# Minibinder mutants against a RimJ/RimL family N-acetyltransferase

The target was a RimJ/RimL family protein N-acetyltransferase from Bacillota.

Target sequence: MKFLDGDRIYLKHIDESDYQIIYRVVQDPEIRRLTGTQSFLTYEKIAEAYEGFKKQNNRIDLMIVLKENDEVIGDLALLDVDSRNRNGSVRIAIHEEKFRSNGYGTEALDIILKYAFDQMNLHRISLNVYSFNKRAKKSYEKLGFEQEGILREELFYDGIYHDNILMGLLKEEYKRKK

Starting binder sequence: MSEEERLKILKPIFYEEWEKLENVLARLRAMGKKGVDVSEERKKVEEAMQDVFRILYEIQMRLDEIEEEREQ

This is the structural model for those sequences.
């Protein structure tokens, strides 16, 4: 069921029919590289996690769906929503390389940012991105995110440490960028 | 053949091996749900998947470096 509408995509709430897609995606080597995932999750653990997320009131978990053919091409989450301090964080993944660099991730982020700032009245949205993920960092900068810090050498893989870059966006900055 | 062209040829080869191992892991897990003890085999398959992942990881990191050098 469509939750938020965009130009080429729409966002829908994740439900049980999506769990097999999520299971396949979290096993994908490129997704694992970009997210720093090293564990081998089972379908059962993924289903359990997403059933649990439905019960939480501080997050929203969505599929990114192509309007043209109703194909699921990605997912995103607004999470750690703190209504008292009016902030949250966002995470996004475009599932396949053929859909990356086409502006779909940027469109999806813009849709959820507008919802977060206008409908949920949040003041601030944050995210993190590993230093080697330059494509994503550039996309976030285009949306107005600014770097706020670096968690030095937070990700270790295969003898190499990588930085985790912290970025933030304020409601006023988002509105001005538009 | 450039380094970039070689890596782009290698990447799908190892992606295919990853997918094969992933299918084996899924089948072993299904056997485990039916009460067959396959825990040792699952561990070995996961170890093989880690080796394949390391290769893919290195390929992609190098491809990203080449792209970054081109953008100078």
């Amino acid at each position: 069921m469509k939750f938020l509408d965009g130009d080429r995509i729409y966002l829908k709430h994740i439900d049980e029919s999506d769990y097999q897609i999520i299971y396949r995606v979290v096993q994908d080597p490129e997704i694992r590289r970009l997210t720093g995932t090293q564990s081998f999750l089972t379908y059962e653990k993924i289903a359990e996690a997403y059933e649990g997320f439905k019960k939480q009131n501080n997050r929203i978990d969505l599929m990114i769906v192509l309007k043209e053919n109703d194909e699921v091409i990605g997912d995103l989450a607004l999470l750690d929503v703190d209504s008292r301090n009016r902030n949250g964080s966002v995470r996004i993944a475009i599932h396949e390389e053929k859909f990356r660099s086409n502006g779909y991730g940027t469109e999806a982020l813009d849709i959820i940012l507008k919802y977060a700032f206008d409908q949920m009245n949040l003041h601030r949205i944050s995210l993190n991105v590993y230093s080697f993920n330059k494509r994503a960092k550039k996309s976030y900068e285009k949306l107005g995110f600014e770097q706020e810090g670096i968690l030095r050498e937070e990700l270790f893989y295969d003898g190499i440490y990588h930085d985790n870059i912290l970025m933030g966006l304020l409601k006023e900055e988002y509105k001005r960028k538009k | 053949m450039s380094e970039e062209e070689r890596l782009k040829i290698l990447k799908p080869i190892f992606y295919e091996e990853w997918e094969k191992l992933e299918n084996v892991l899924a089948r072993l897990r299904a056997m485990g749900k039916k009460g067959v003890d396959v825990s040792e085999e699952r561990k070995k398959v996961e170890e093989a998947m880690q080796d394949v992942f390391r290769i893919l990881y290195e390929i992609q990191m190098r491809l990203d470096e080449i792209e970054e050098e081109r953008e100078q």

All structures and binding effects described here were computed predictions, not experimental measurements.

## Arg54Ser/Glu58Arg

When Arg54Ser/Glu58Arg was introduced into the binder's second helix, predicted binding improved, and this mutant became the baseline. Glu58 had placed a negative charge beside the target's Asp158, whereas Arg58 formed a salt bridge with it and hydrogen-bonded to its backbone. Ser54 lay against the same aspartate, as Arg54 had, and added a hydrogen bond. Binder Tyr57 also settled against target His162. Replacing repulsion with attraction plausibly helped, though neither mutation was tested alone.

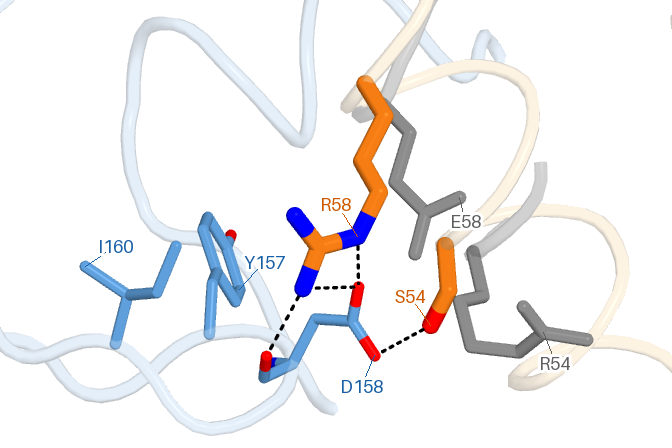
Arg54Ser/Glu58Arg near target Tyr157, Asp158 and Ile160, with old side chains in gray, new ones in orange and target residues in blue. The close-ups each come from a single predicted structure, whose polar contacts are dashed; only those that persist from model to model count as bonds in the text.

## Tyr15Gln

Once Tyr15Gln was made in the first helix, the modelled interaction was undermined. Tyr15 had hydrogen-bonded to target Asp28 and rested against Pro29, while glutamine made no lasting contact. Binder Tyr57 also lost its packing against target His162. Glutamine can form hydrogen bonds, but it probably lacked the ring's reach and flat surface.

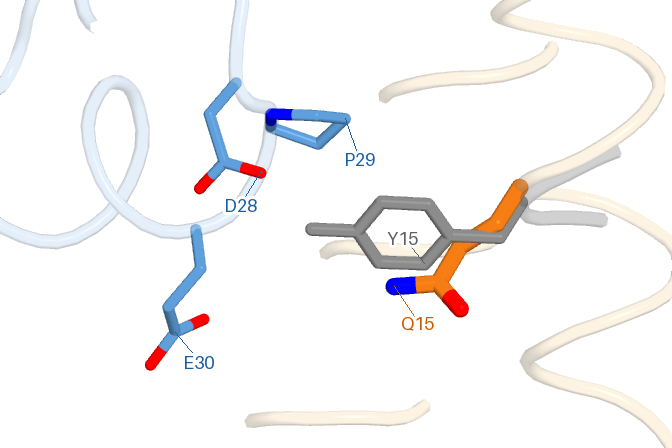
Tyr15Gln beside target Asp28, Pro29 and Glu30.

## Arg58Lys

The prediction for Arg58Lys placed it about level with the baseline, so Arg58 stayed. Lysine kept the salt bridge to target Asp158 without the backbone hydrogen bond, and binder Glu22 gained a hydrogen bond to target Gln27. The positive charge seemed to matter more than which side chain supplied it.

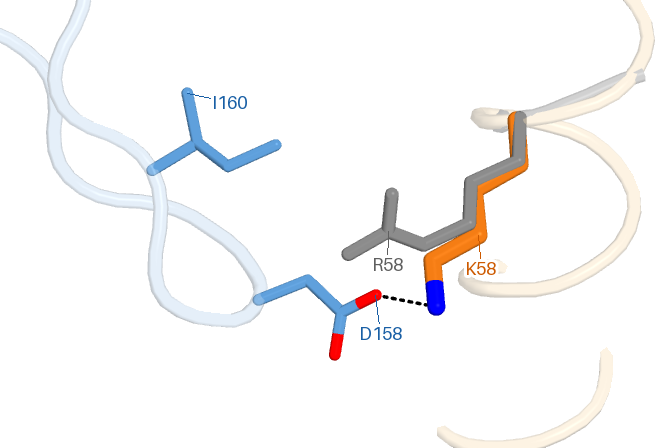
Arg58Lys with target Asp158 and Ile160.

## Asp64Trp

With Asp64Trp introduced late in the second helix, predicted affinity fell sharply. Asp64 had formed a salt bridge with target Arg33. The mutant could not be placed reliably on the target, so its contacts were unknown. Losing the charge pair, adding a bulky ring, or both could have been responsible.

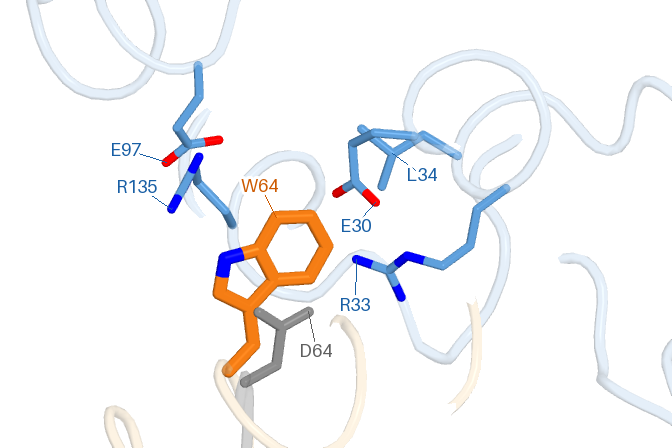
Asp64Trp laid onto the earlier design's pose, near target Glu30, Arg33 and Arg135.

## Met61Arg

Putting Met61Arg into the second helix weakened predicted binding. Methionine had lain against target Phe132, whereas arginine lay against Ile160. Binder Tyr57 shifted its packing from target His162 to Asp158, and binder Arg58 lost its hydrogen bond to that aspartate's backbone. A nonpolar side chain probably suited the phenylalanine ring better.

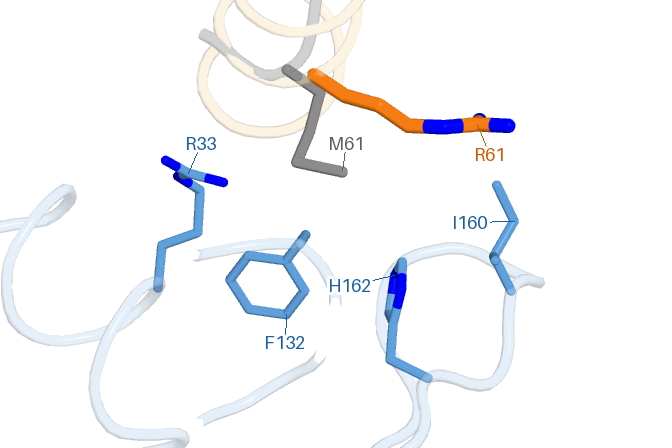
Met61Arg among target Arg33, Phe132, Ile160 and His162.

## Glu22Val/Tyr57Arg

After Glu22Val/Tyr57Arg was made, the computed interaction was weaker. In the first helix, Val22 still touched target Gln27. In the second, Arg57 kept the tyrosine's contacts with target Arg33 and Tyr157 and its hydrogen bond to His162, but leaned on Asp158 instead of the histidine. A positive charge near target Arg33 may have been unfavorable, although the contacts did not single out either mutation.

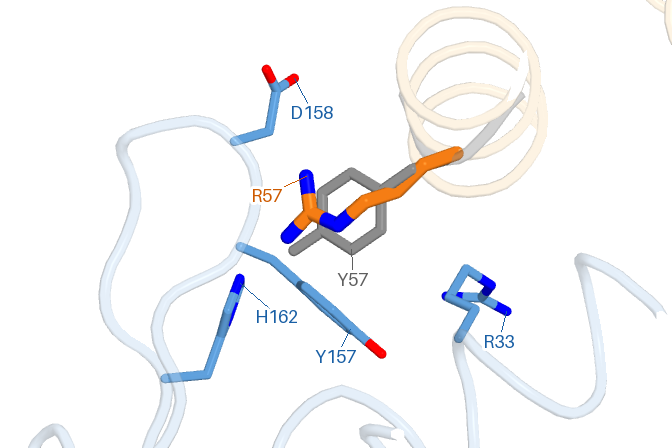
Tyr57Arg among target Arg33, Tyr157, Asp158 and His162.

## Tyr15Ser

Modelling of Tyr15Ser placed it far below the baseline. Serine held neither the hydrogen bond to target Asp28 nor the contact with Pro29, and binder Tyr57 again lost its packing against target His162. Glutamine had lost the same contacts at less cost, perhaps because it left a smaller gap.

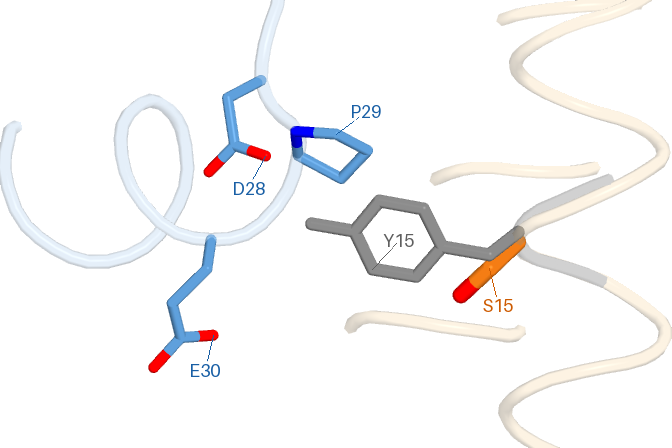
Tyr15Ser beside target Asp28, Pro29 and Glu30.

## Phe14Tyr/Ser54Lys

With Phe14Tyr/Ser54Lys introduced, predicted affinity rose, and both mutations were carried forward. Neither ring at position 14, in the first helix, touched the target consistently. Lys54 stayed against target Asp158 without the serine's hydrogen bond, while its own backbone bonded to target Tyr157. Binder Tyr57 lost its packing against target His162, and binder Arg58 its backbone hydrogen bond. Lysine may have complemented the nearby aspartate, but the contacts did not clearly explain the gain.

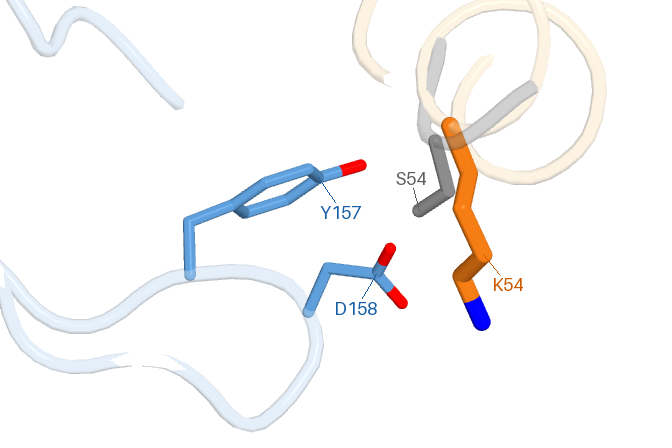
Ser54Lys with target Tyr157 and Asp158.

## Gln60Arg

When Gln60Arg was introduced into the second helix, predicted binding weakened greatly. Both side chains lay against target Glu30 and Arg33, but arginine brought its positive charge close to that of Arg33. The salt bridge from binder Glu71 to target Lys138 also disappeared. Repulsion was the likely problem at a spot where neutral glutamine could sit beside both charges.

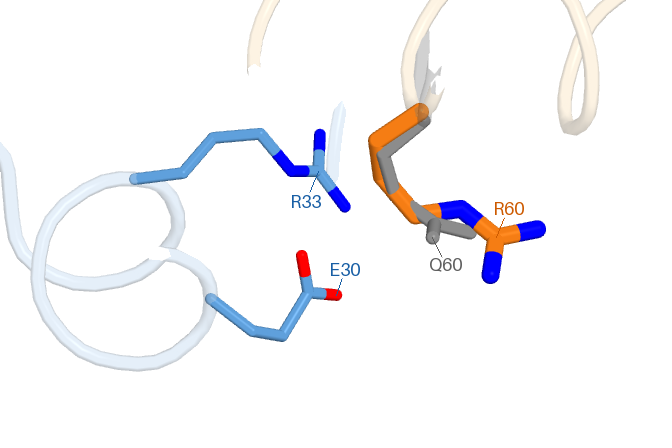
Gln60Arg beside target Glu30 and Arg33.

## Arg29Asp/Lys54Arg

Once Arg29Asp/Lys54Arg was made, the modelled interaction remained about as strong, and the baseline was unchanged. In the first helix, Arg29 had bonded to the backbone of target Phe40 and rested on Thr42, whereas Asp29 only grazed target Tyr23 and Thr42. Binder Arg42 took over the backbone bond, and binder Lys33 packed against target Glu44. Arg54 gained a salt bridge to target Asp158 but lacked the lysine's backbone bond to Tyr157.

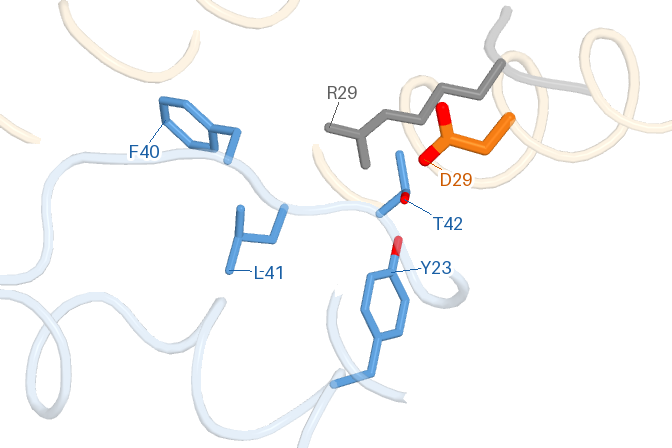
Arg29Asp near target Tyr23, Phe40 and Thr42.

## Arg29Asp

The prediction for Arg29Asp alone placed it above the baseline, which it replaced. Asp29 hardly reached target Thr42, but binder Arg42 again bonded to the backbone of target Phe40, and binder Leu25 now lay against that phenylalanine. Binder Lys33 packed against target Glu44, while binder Glu71 lost its salt bridge to target Lys138. The benefit appeared indirect, with the shorter side chain perhaps letting its neighbors engage. By comparison, Lys54Arg had probably cancelled this gain in the double mutant, despite its salt bridge.

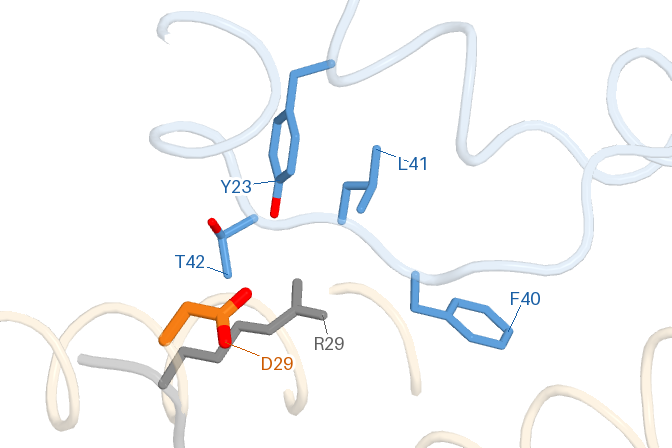
Arg29Asp with target Tyr23, Phe40, Leu41 and Thr42.

## Phe53Ile/Met61Ser

With Phe53Ile/Met61Ser in the second helix, expected affinity fell steeply. Phe53 had nestled among target Pro29, Arg32, Arg33 and Tyr157, and Met61 had covered target Phe132. No dependable bound arrangement emerged for the mutant. Shrinking both side chains presumably removed important nonpolar surface, but their separate effects were unknown.

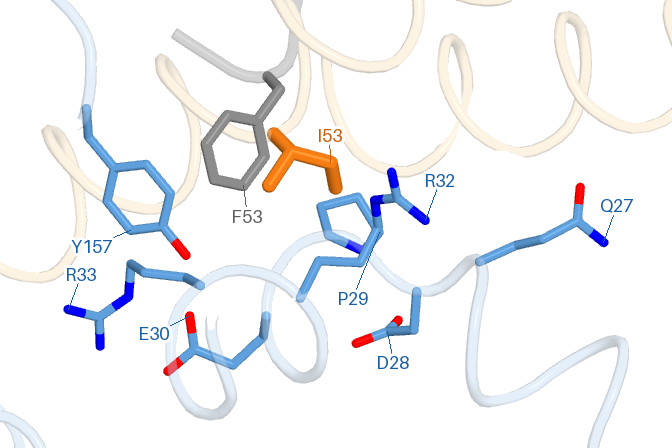
Phe53Ile laid onto the earlier design's pose, among target Pro29, Arg32, Arg33 and Tyr157.

## Glu46Pro/Arg58Leu

Introducing Glu46Pro/Arg58Leu made predicted binding much weaker. Leu58 only brushed target Asp158, giving up the arginine's salt bridge and backbone hydrogen bond. Pro46 touched target Phe40 as glutamate had, but proline lacks a backbone amide hydrogen and may have destabilized the second helix. Either mutation could have contributed.

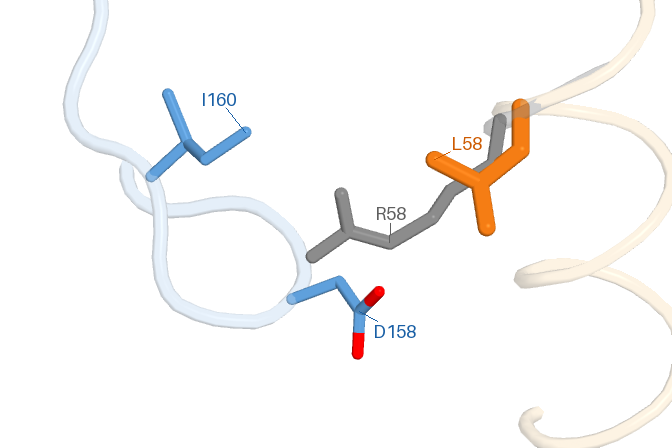
Arg58Leu with target Asp158 and Ile160.

## Phe53Leu/Gln60His

Once Phe53Leu/Gln60His was made, the computed interaction was badly undermined. Leu53 reached target Pro29 but no longer Arg32, Arg33 or Tyr157. His60 kept the glutamine's contacts and added a hydrogen bond to target Glu30. Among other shifts, binder Asp64 came near the like-charged Glu30, and binder Tyr15, Glu22 and Arg58 lost hydrogen bonds. The contacts suggested that the missing phenyl ring mattered, though its loss was not tested alone.

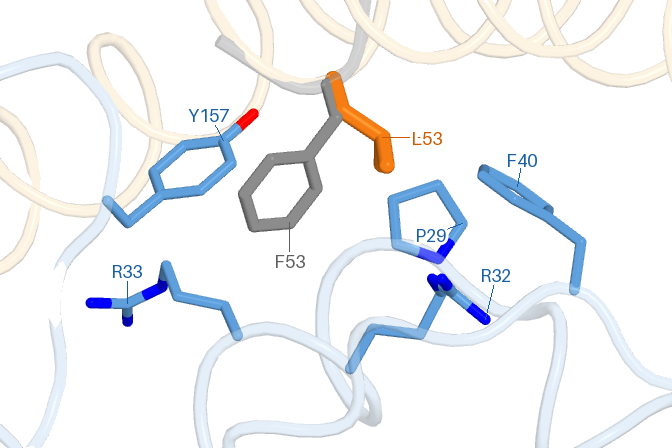
Phe53Leu among target Pro29, Arg32, Arg33 and Tyr157.

## Trp18Phe/Arg42Ile

Modelling of Trp18Phe/Arg42Ile put it far below the baseline. From the first helix, Trp18 had spanned target Gln27, Pro29, Arg32 and Phe40 and bonded to the Gln27 backbone. Phenylalanine, smaller and without a ring NH, retained only Pro29. On the second helix, Ile42 lost the arginine's bond to the target Phe40 backbone. Binder Glu22 and Arg58 also lost hydrogen bonds, and new packing by binder Tyr15 and Met61 apparently could not compensate.

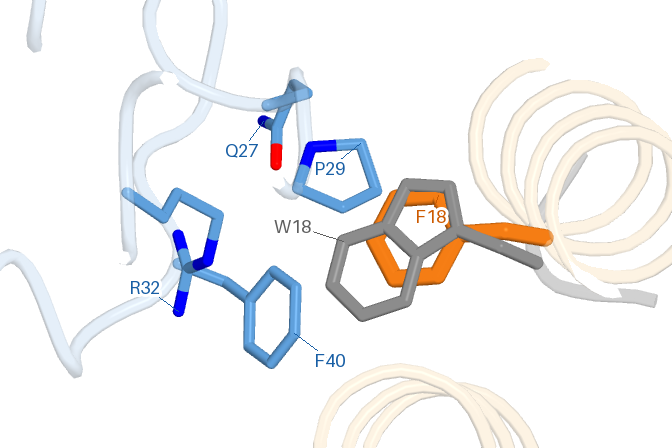
Trp18Phe among target Gln27, Pro29, Arg32 and Phe40.

## Glu22Lys/Leu25Ser

With Glu22Lys/Leu25Ser in the first helix, predicted affinity fell. Lys22 still touched target Gln27 but lacked the glutamate's hydrogen bond. Ser25 lost the leucine's contact with target Phe40, and binder Arg42 released that residue's backbone. A small polar side chain was probably a poor partner for the ring, though the charge reversal may also have contributed.

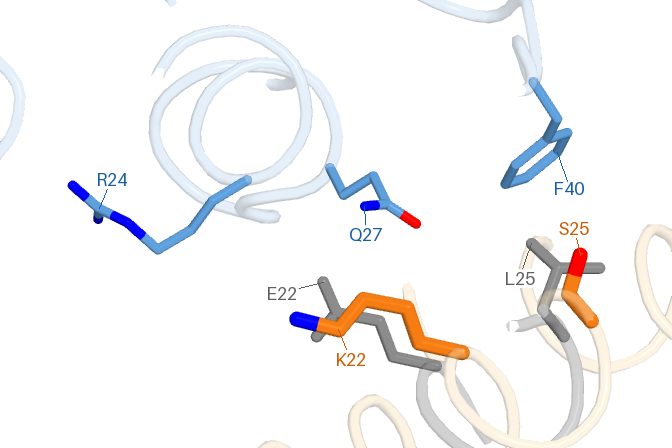
Glu22Lys/Leu25Ser near target Arg24, Gln27 and Phe40.

## Phe53Tyr/Arg58Lys

When Phe53Tyr/Arg58Lys was introduced, predicted binding weakened. Tyr53 stayed against target Pro29, Arg32 and Tyr157 but exchanged packing against Arg33 for a hydrogen bond to its backbone. Lys58 kept only the salt bridge to target Asp158, which binder Lys54 now also paired with, while binder Glu22 and Arg42 lost hydrogen bonds. Because Arg58Lys had been neutral on an earlier baseline, the added hydroxyl was the likelier cause.

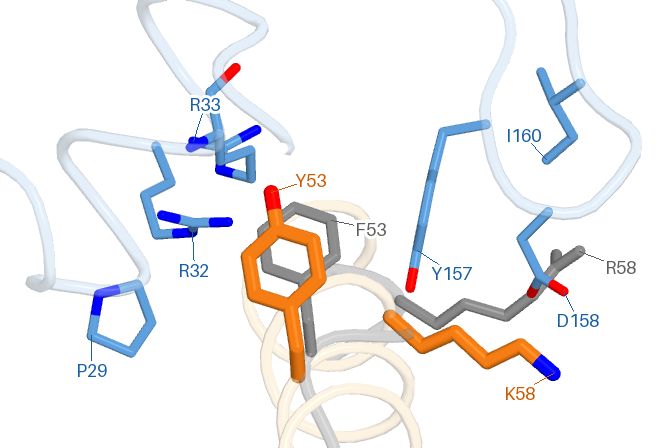
Phe53Tyr/Arg58Lys near target Pro29, Arg33, Tyr157 and Asp158.

## Glu46Lys/Leu56Gln

After Glu46Lys/Leu56Gln was made in the second helix, the modelled interaction was far weaker. Lys46 still touched target Phe40 and Gln56 still touched target Pro29, but binder Glu22, Arg42 and Arg58 lost hydrogen bonds. Lysine may have repelled binder Arg42 a helical turn away, and polar glutamine may have suited proline poorly. The contacts did not distinguish these explanations.

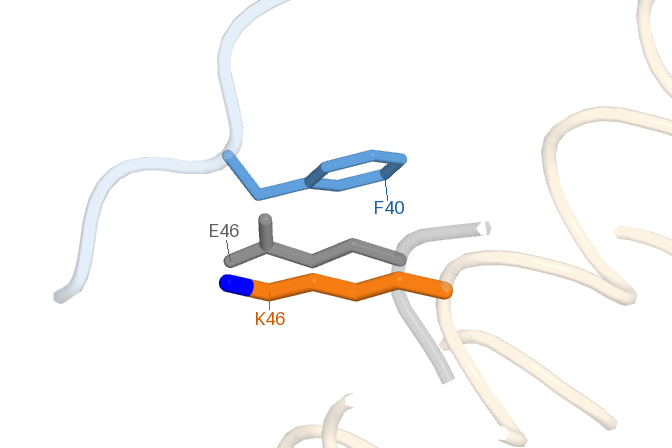
Glu46Lys beside target Phe40.

## Phe14Tyr/Arg29Asp/Arg54Lys/Glu58Arg

The best design of the series carried these mutations relative to the start, and its predicted binding was far better, with a confidently modelled interface.

Final binder sequence: MSEEERLKILKPIYYEEWEKLENVLARLDAMGKKGVDVSEERKKVEEAMQDVFKILYRIQMRLDEIEEEREQ

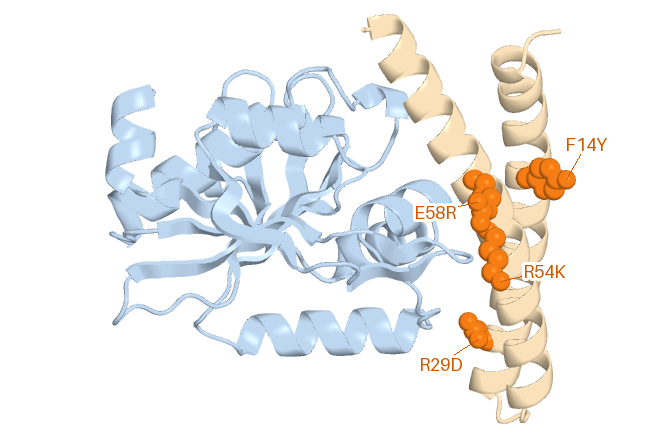
The final complex, with the target in pale blue, the binder in pale orange and side chains that differ from the start as orange spheres.

## What the predictions favored

The predictions favored an aromatic core around target Pro29: binder Tyr15 bonding to target Asp28, Trp18 spanning target Gln27 to Phe40, and Phe53 reaching target Arg32, Arg33 and Tyr157, with binder Tyr57 alongside. Nonpolar binder side chains surrounded it, with Leu25 and Met49 on target Phe40, Leu56 on target Pro29 and Met61 on target Phe132.

At the edges, they favored complementary charge: arginine or lysine at binder position 58 for target Asp158, and aspartate at 64 for target Arg33. Lysine appeared preferable to arginine at binder position 54. Aspartate outperformed arginine at 29, probably by letting binder Leu25 and Arg42 engage target Phe40.

The changes to avoid were glutamine or serine at binder position 15, arginine at 60 or 61, and tryptophan at 64. Double mutants also argued, less directly, against replacing Trp18, Phe53 or Tyr57, making Leu25 or Leu56 polar, or putting proline in the second helix.